# Designing a minibinder against a TfoX N-terminal domain-containing protein

The chemical problem at this site is to cover greasy surface while satisfying the polar groups around it. The target, a TfoX N-terminal domain-containing protein, presents methionine, valine and aromatic side chains among lysines, arginines and exposed backbone. The binder is an 82-residue helical miniprotein.

Target sequence: MTHPELQNLRALFTGDPDVQPSMMFGSACLKVRGKVFTAFHAGFMVFKLPPDAHAGALALEGARRWNPSGRRVLREWVAVPEEQHAHFQELALAAARFVGSSLRRKNNV

Starting binder: SETVEEVMERLKRRFGLSTQQIDDMKANPDAFEFAFEQYRARLEERRRRGVSRRELRRDEREFRRGLREFERLLRRLRRERQ

The two are predicted to dock like this:
């Protein structure tokens, strides 16, 4: 059974061939051109975000920097509790653009 | 020395990963953190089922050692992609 919030986010990208659902060690996630930008973990959606969106996401009630090891905080990642699901589409779009824009793009020659 | 294919086979055997999973993880520098998070969830489930604290600490040490080897293997695969 797929987590409802991740399924809703997947639907947001249905027309984008660069975005694909995947699994990372049993965690359902979305990737843009092979790079993960969001996933569901233990009651949180985690997002990889640029600085402005990261700061905004951290301001949400219950949000925190993602620290899966308990020892190293991942600077670009924010864990947002599923209770804040009203913000997830906006965050997912920002994350996809951020991760997708950091990839090398083919330009005209 | 060890080829890219030999590294991939060792990752598959050691961690139960498919070729697709390995390819996905070669592209994702954060793959280690997802593995770590998943393992912690499994440890918590085992704790709830009554596994002793001593046994859980032993399991955690062995898991950390395995994850360090996993991270080293992934770094090799990513470098060899270049």
């Amino acid at each position: 059974m797929t987590h409802p919030e991740l399924q809703n986010l997947r639907a947001l990208f249905t027309g984008d061939p660069d975005v694909q659902p995947s699994m990372m060690f049993g965690s359902a996630c979305l990737k843009v051109r092979g790079k993960v930008f969001t996933a569901f973990h233990a009651g949180f959606m985690v997002f990889k975000l640029p600085p402005d969106a990261h700061a905004g996401a951290l301001a949400l009630e219950g949000a925190r920097r993602w620290n899966p090891s308990g020892r190293r905080v991942l600077r670009e990642w924010v864990a947002v509790p599923e209770e804040q699901h009203a913000h997830f589409q906006e965050l997912a779009l920002a994350a996809a653009r951020f991760v997708g824009s950091s990839l090398r793009r083919k330009n005209n020659v | 020395s060890e080829t890219v294919e030999e590294v991939m086979e060792r990752l598959k055997r050691r961690f139960g990963l498919s070729t697709q999973q390995i390819d996905d993880m070669k592209a994702n520098p954060d793959a280690f953190e997802f593995a770590f998070e998943q393992y912690r969830a499994r440890l918590e489930e085992r704790r709830r089922r009554g596994v002793s604290r001593r046994e859980l600490r032993r399991d955690e040490r062995e898991f950390r050692r395995g994850l360090r080897e996993f991270e080293r293997l992934l770094r090799r695969l990513r470098r060899e992609r270049q």

All structures and effects on binding here are computed, not measured, and reflect how a structure prediction model judges the interface. Each round alters the best design so far, and every substitution is in the binder.

## The junction of helices 2 and 3

Round 1. What happens with Asn28Trp in the connecting loop and Ala35Phe in helix 3?

Prediction: The variant is expected to be a weaker binder, and it has no reliable pose. Asn28 normally hydrogen-bonds to the backbone of target Gly34 and Val36, while Ala35 rests on target Phe25. Large rings may crowd either place, but their effects cannot be separated. The starting design stays.

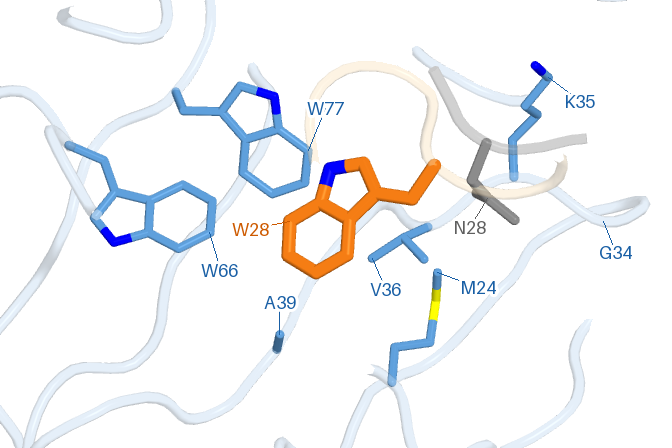
Asn28Trp near target Met24, Gly34, Lys35 and Val36, with the old side chain gray, the new one orange and target residues blue. The close-ups each come from a single predicted structure, whose polar contacts are dashed; some don't hold up in repeat predictions, and the text doesn't count them.

Round 2. How do Pro29Leu and Phe32Leu, early in helix 3, fare?

Prediction: They are expected to reduce affinity and are dropped. Pro29 only grazes target Lys35, Phe32 has no stable target contact, and the variant cannot be placed with confidence. The contacts offer no explanation, though the original residues may help shape the binder itself.

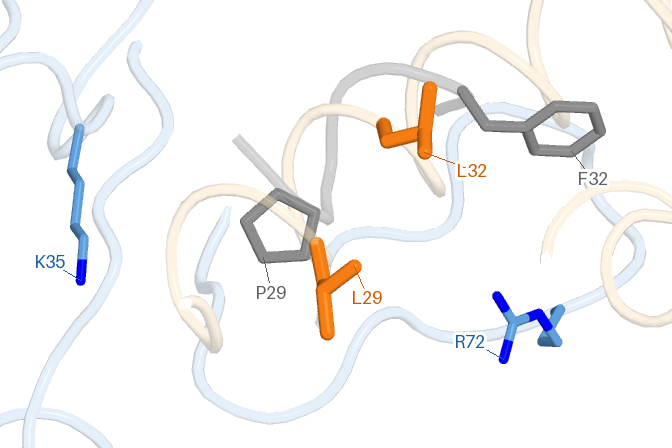
Pro29Leu and Phe32Leu with target Lys35 and Arg72.

Round 3. What follows from Phe34Val with Arg40Asn, both in helix 3?

Prediction: The modelled interface deteriorates, leaving the pose uncertain. Phe34 lies against target Met24, Phe25, Ser27, Val36, Ala39 and Trp66, and Arg40 hydrogen-bonds to the backbone of target Ser69. Both replacements are shorter and may fall short of these partners. Neither is kept.

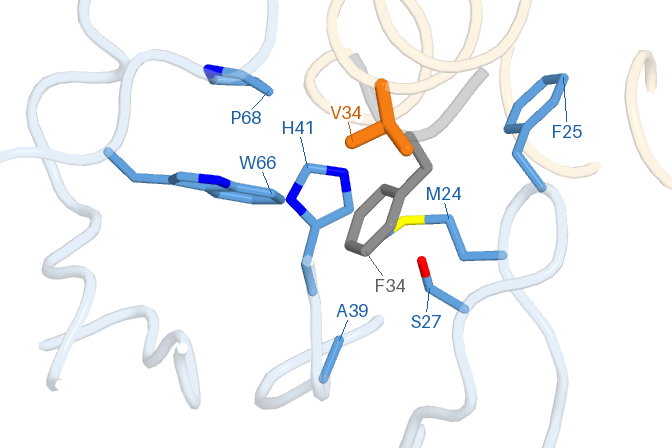
Phe34Val among target Met24, Phe25, Ala39 and Trp66.

Round 4. What does Met25Lys do in helix 2?

Prediction: This variant is expected to be a weaker binder and is set aside. The binder's Met25 packs against the target's Phe25. No dependable pose emerges for lysine, but its charge is plausibly a poor substitute for a nonpolar contact.

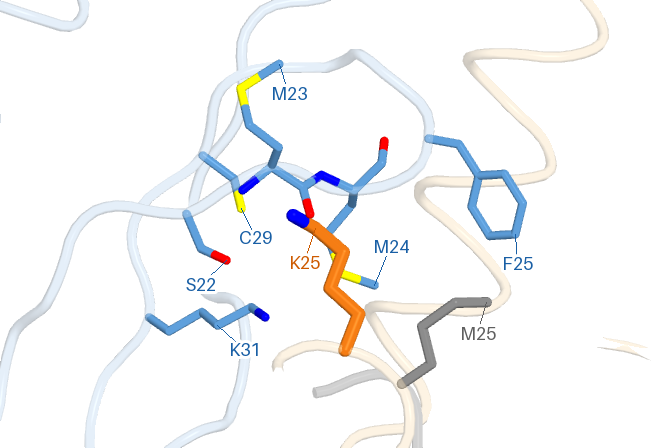
Met25Lys laid onto the earlier pose, near target Met24, Phe25 and Lys31.

Round 5. What about Asp30Lys together with Ala35Glu in helix 3?

Prediction: The pair is expected to reduce affinity, with no trustworthy pose. Asp30 forms a salt bridge with target Lys48 and a hydrogen bond with target Trp77, so lysine there would face a like charge. Glu35 would put an acid beside target Phe25. Either could be responsible, and the starting design stands.

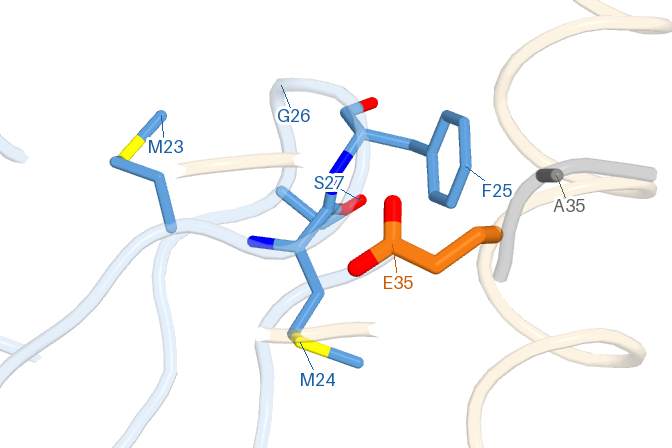
Ala35Glu laid onto the earlier pose, near target Met24, Phe25 and Gly26.

Round 6. How does the binder respond to Asn28Asp in the loop and Gln38Arg in helix 3?

Prediction: It is expected to be a much stronger binder and becomes the best design so far. Asp28 keeps the hydrogen bond to target Val36, gives up contacts with target Gly34 and Met24, and settles against target Lys35, where a negative charge should be welcome. Arg38 still lies on target Phe25, though without glutamine's backbone hydrogen bond in this model. The binder's Phe34 also reaches target Trp77, and its Glu37 gains a hydrogen bond to target Trp66. The credit belongs to the pair.

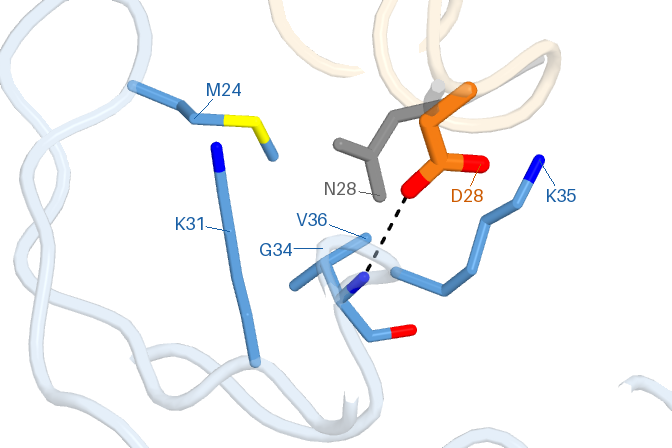
Asn28Asp beside target Gly34, Lys35 and Val36.

## Helix 3 and the target's loops

Round 7. What is the effect of Phe36Ser with Arg38His?

Prediction: Affinity is expected to be essentially unchanged, so neither is adopted. Serine touches target Ser69 as phenylalanine does. Histidine keeps the packing on target Phe25 and adds a hydrogen bond to its backbone, while the binder's Glu37 loses target Trp66. Both positions appear tolerant, unless opposing effects cancel.

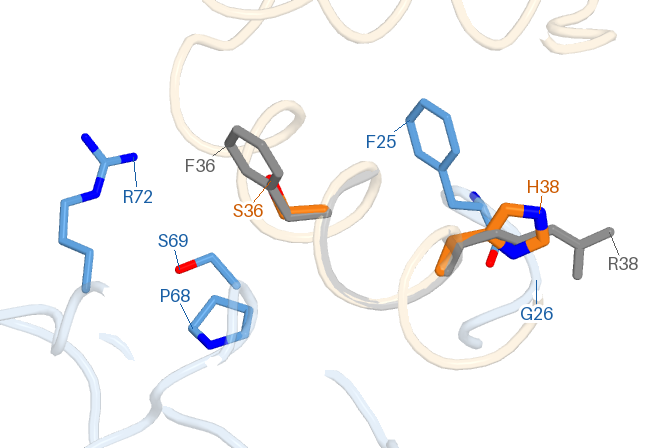
Phe36Ser and Arg38His with target Phe25, Pro68 and Ser69.

Round 8. What does Arg40Tyr do?

Prediction: The modelled interface deteriorates, and arginine stays. In the best design so far, Arg40 hydrogen-bonds to the backbone of target Asn67 and Pro68 and lies along Ser69 and Gly70. Tyrosine retains Ser69 and bonds to target Arg71, but loses the backbone bonds. One hydroxyl apparently cannot replace arginine's several donors.

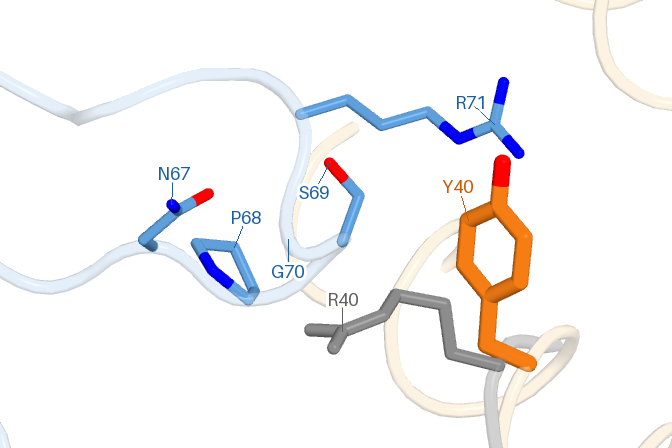
Arg40Tyr beside the target loop from Asn67 to Arg71.

Round 9. And Arg40Leu at the same position?

Prediction: It is expected to reduce affinity sharply and is discarded. Leucine touches only target Ser69, and the binder's Glu33 and Glu37 both lose target Trp66. Its side chain cannot hydrogen-bond at all, which may be why it fares worse than tyrosine.

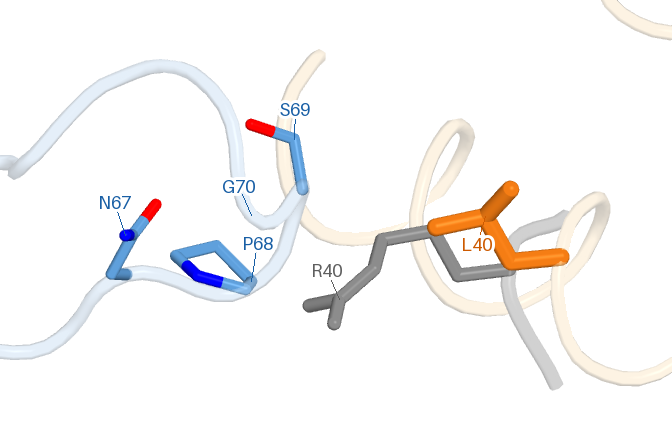
Arg40Leu beside target Asn67, Pro68, Ser69 and Gly70.

## Helices 2 and 3 across the site

Round 10. What comes of Gln21Phe and Ala27Asp in helix 2?

Prediction: The variant is expected to be a far weaker binder, and its placement is unresolved. Gln21 normally rests on target Phe25, and Ala27 makes a backbone hydrogen bond with target Lys35. Without a pose, neither substitution can be singled out, and both are dropped.

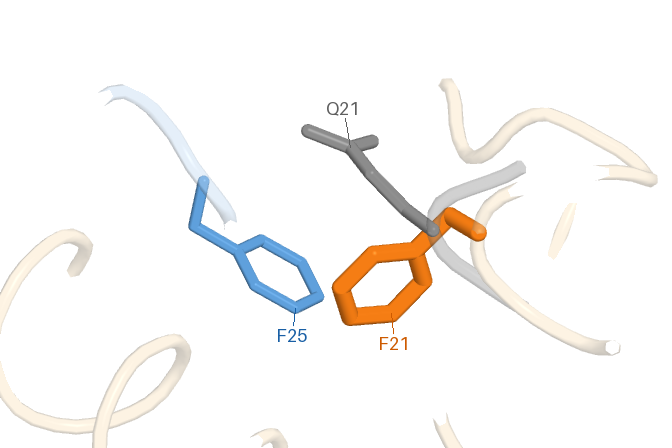
Gln21Phe laid onto the earlier pose, beside target Phe25.

Round 11. What happens with Glu37Ala in helix 3?

Prediction: It is expected to enhance affinity and is carried forward. Glutamate contacts target His41, Trp66 and Pro68, with a hydrogen bond to Trp66, whereas alanine touches only Pro68. The binder's Arg40 also loses its bond to target Pro68. These losses do not explain the gain. Perhaps partly burying a carboxylate costs more than its hydrogen bond repays, and alanine also favors a helix.

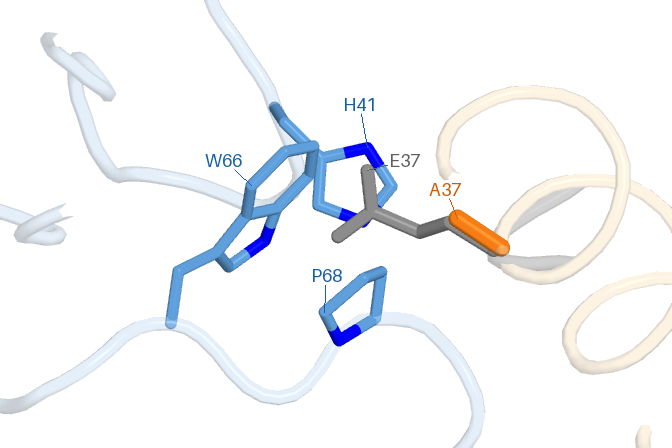
Glu37Ala near target His41, Trp66 and Pro68.

Round 12. How do Glu33Tyr and Ala41Ser in helix 3 compare?

Prediction: The modelled interface holds about level, and neither is retained. Tyrosine keeps glutamate's contacts with target Pro68 and Leu74 and adds Trp66 and Trp77, but forfeits the salt bridge to target Arg72. The binder's Asp30 loses its hydrogen bond to target Trp77, and Ser41 merely brushes target His41. Extra packing seems to offset the polar losses.

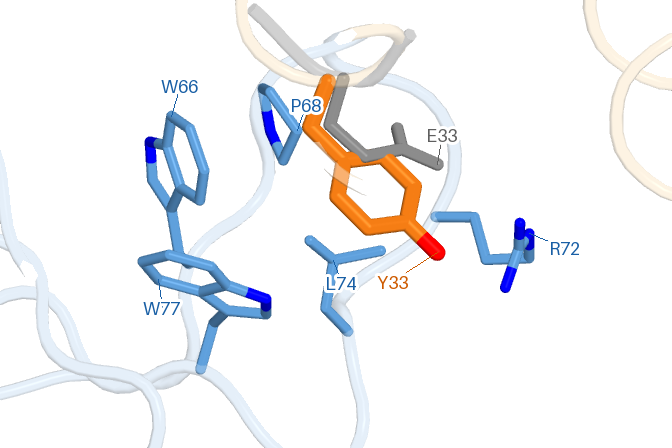
Glu33Tyr among target Trp66, Pro68, Arg72, Leu74 and Trp77.

Round 13. What does Ala31Tyr do in helix 3?

Prediction: The modelled interface deteriorates markedly, so alanine remains. Ala31 sits against target Met24, and tyrosine extends to target Phe25 and Val36 as well. However, the binder's Asp28 loses its hydrogen bond to target Val36, and Asp30 loses packing with target Lys48 and Trp77. The ring probably wedges its neighbors out of position.

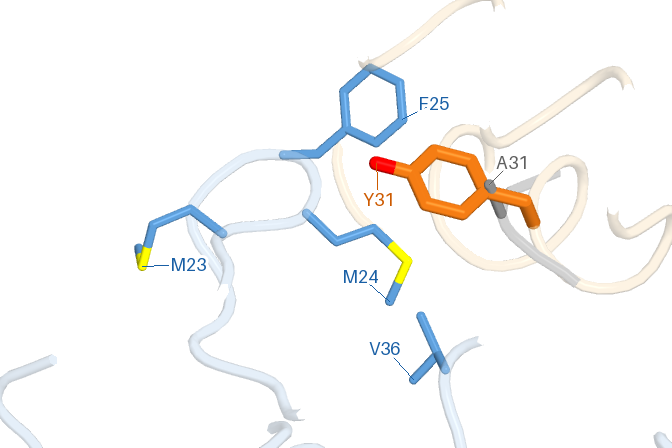
Ala31Tyr near target Met24, Phe25 and Val36.

Round 14. What is the effect of Phe34Leu in helix 3?

Prediction: This is expected to be a much weaker binder and is not kept. Leucine preserves contacts with target Met24, Val36, Ala39 and Trp66 but misses Phe25, Ser27 and Trp77. As the valine in round 3 also hints, a smaller aliphatic group seems unable to fill the space of the ring.

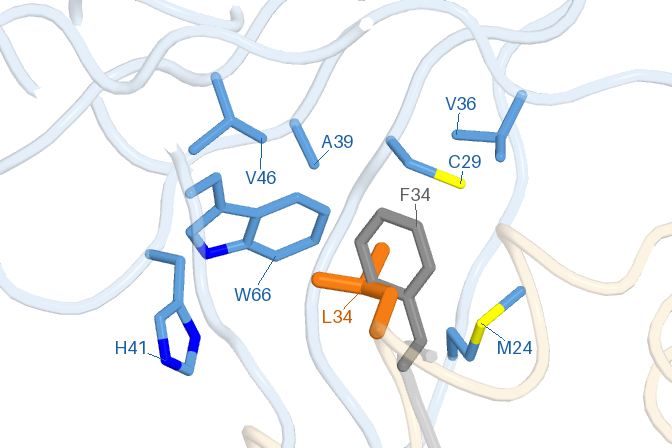
Phe34Leu among target Met24, Val36, Ala39 and Trp66.

Round 15. How does Gln21Arg fare in helix 2?

Prediction: It is expected to reduce affinity greatly, and glutamine stays. Arginine trades packing on target Phe25 for a hydrogen bond to the backbone of target Met23. The binder's Phe34 also loses target Phe25, although Leu17 gains it. The longer side chain may disturb how the binder encloses that ring.

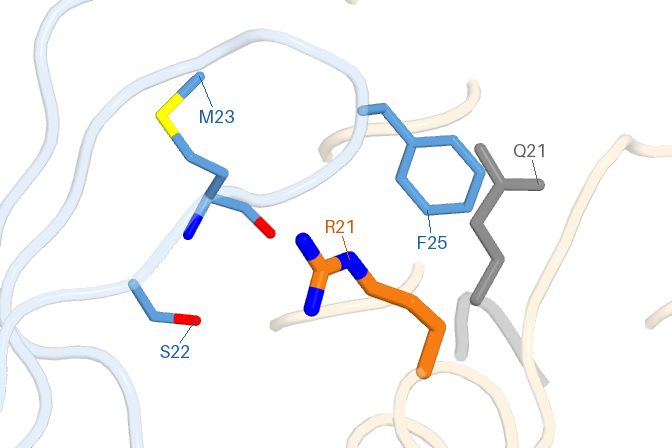
Gln21Arg near target Ser22, Met23 and Phe25.

Round 16. What about Gln21Phe on its own?

Prediction: The modelled interface deteriorates severely, and the substitution is dropped. Phenylalanine touches target Phe25 as glutamine does, but the binder's Met25 loses that contact and Phe34 loses target Ser27. Like arginine, a bulkier residue seems to upset the surrounding packing. This substitution could therefore account for round 10, though Ala27Asp is untested alone.

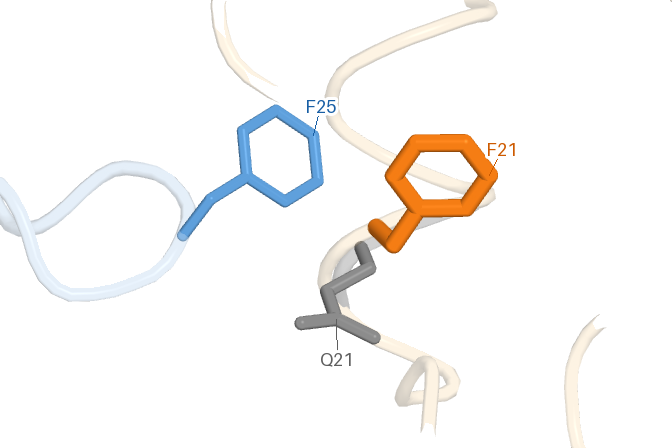
Gln21Phe beside target Phe25.

## The flank of helix 3, helix 4 and the tail

Round 17. What results from Glu33Tyr with Arg81Ala in the tail?

Prediction: The variant is expected to bind about as well, and the best design so far is unchanged. Tyr33 again exchanges the salt bridge with target Arg72 for packing on target Trp66 and Trp77. Neither residue at position 81 holds a target contact. The agreement with round 12 suggests an even trade at position 33.

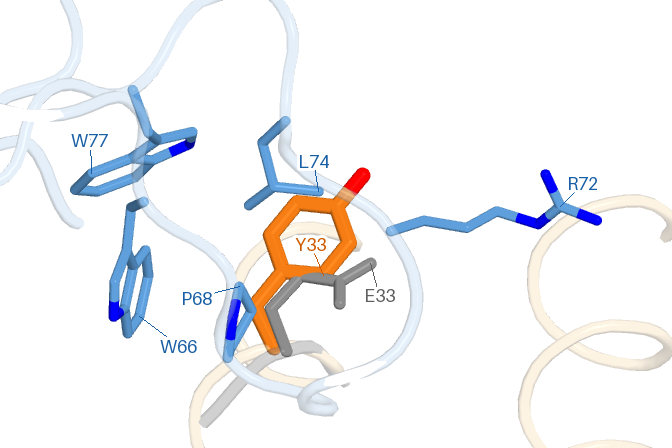
Glu33Tyr with target Trp66, Pro68, Arg72, Leu74 and Trp77.

Round 18. What do Leu67Ile and Leu74Gln do in helix 4?

Prediction: Together they are expected to enhance affinity, and both are kept. Neither leucine has a persistent target contact, whereas Ile67 packs against target Arg71 and Gln74 hydrogen-bonds to target Arg72. The binder's Phe34 also reaches target Val46. Engaging this basic loop plausibly outweighs the lost bond from Asp30 to target Trp77 and the approach of the binder's Arg68 to target Arg71. Each substitution's share is unknown.

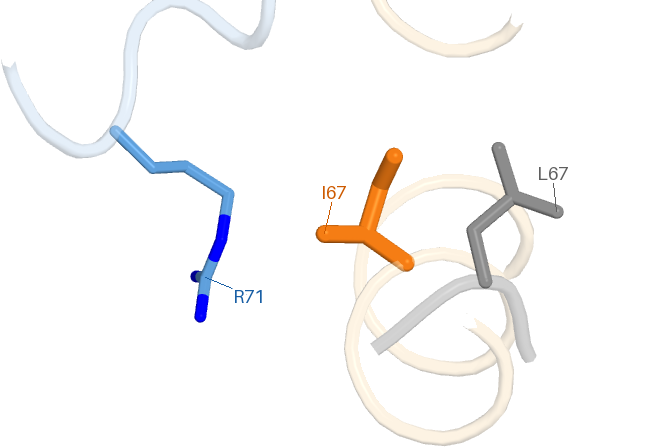
Leu67Ile near target Arg71, with the old binder laid onto the new pose.

## What the target asks of a binder

The best design overall comes from round 18 and carries Asn28Asp, Glu37Ala, Gln38Arg, Leu67Ile and Leu74Gln. It has a confidently modelled interface and is expected to be a much stronger binder than the starting design.

Final binder: SETVEEVMERLKRRFGLSTQQIDDMKADPDAFEFAFARYRARLEERRRRGVSRRELRRDEREFRRGIREFERLQRRLRRERQ

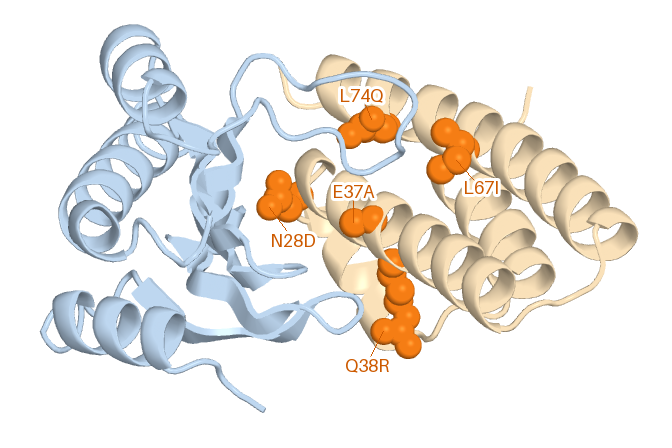
The final complex, with the target pale blue, the binder pale orange and side chains that differ from the start as orange spheres.

The predictions favor phenylalanine at binder position 34, filling the hydrophobic patch around target Met24, Val36 and Trp66. They favor Gln21 and Met25 against target Phe25, with alanine at 31 and 37 and probably at 35.

Around this center, they favor Arg40 donating hydrogen bonds to the target's loop backbone near Asn67. Acids face the target's lysines, Asp28 at Lys35 and Asp30 at Lys48, although neither is tested alone. Ile67 with Gln74 extends the interface to target Arg71 and Arg72. Position 33 accepts glutamate or tyrosine, and Ser36 with His38 serves about as well as Phe36 with Arg38.

The predictions argue against bulkier residues at 21 or 31, lysine at 25, a smaller side chain at 34, and tyrosine or leucine at 40. An added contact seems to help only when its neighbors can keep their fit.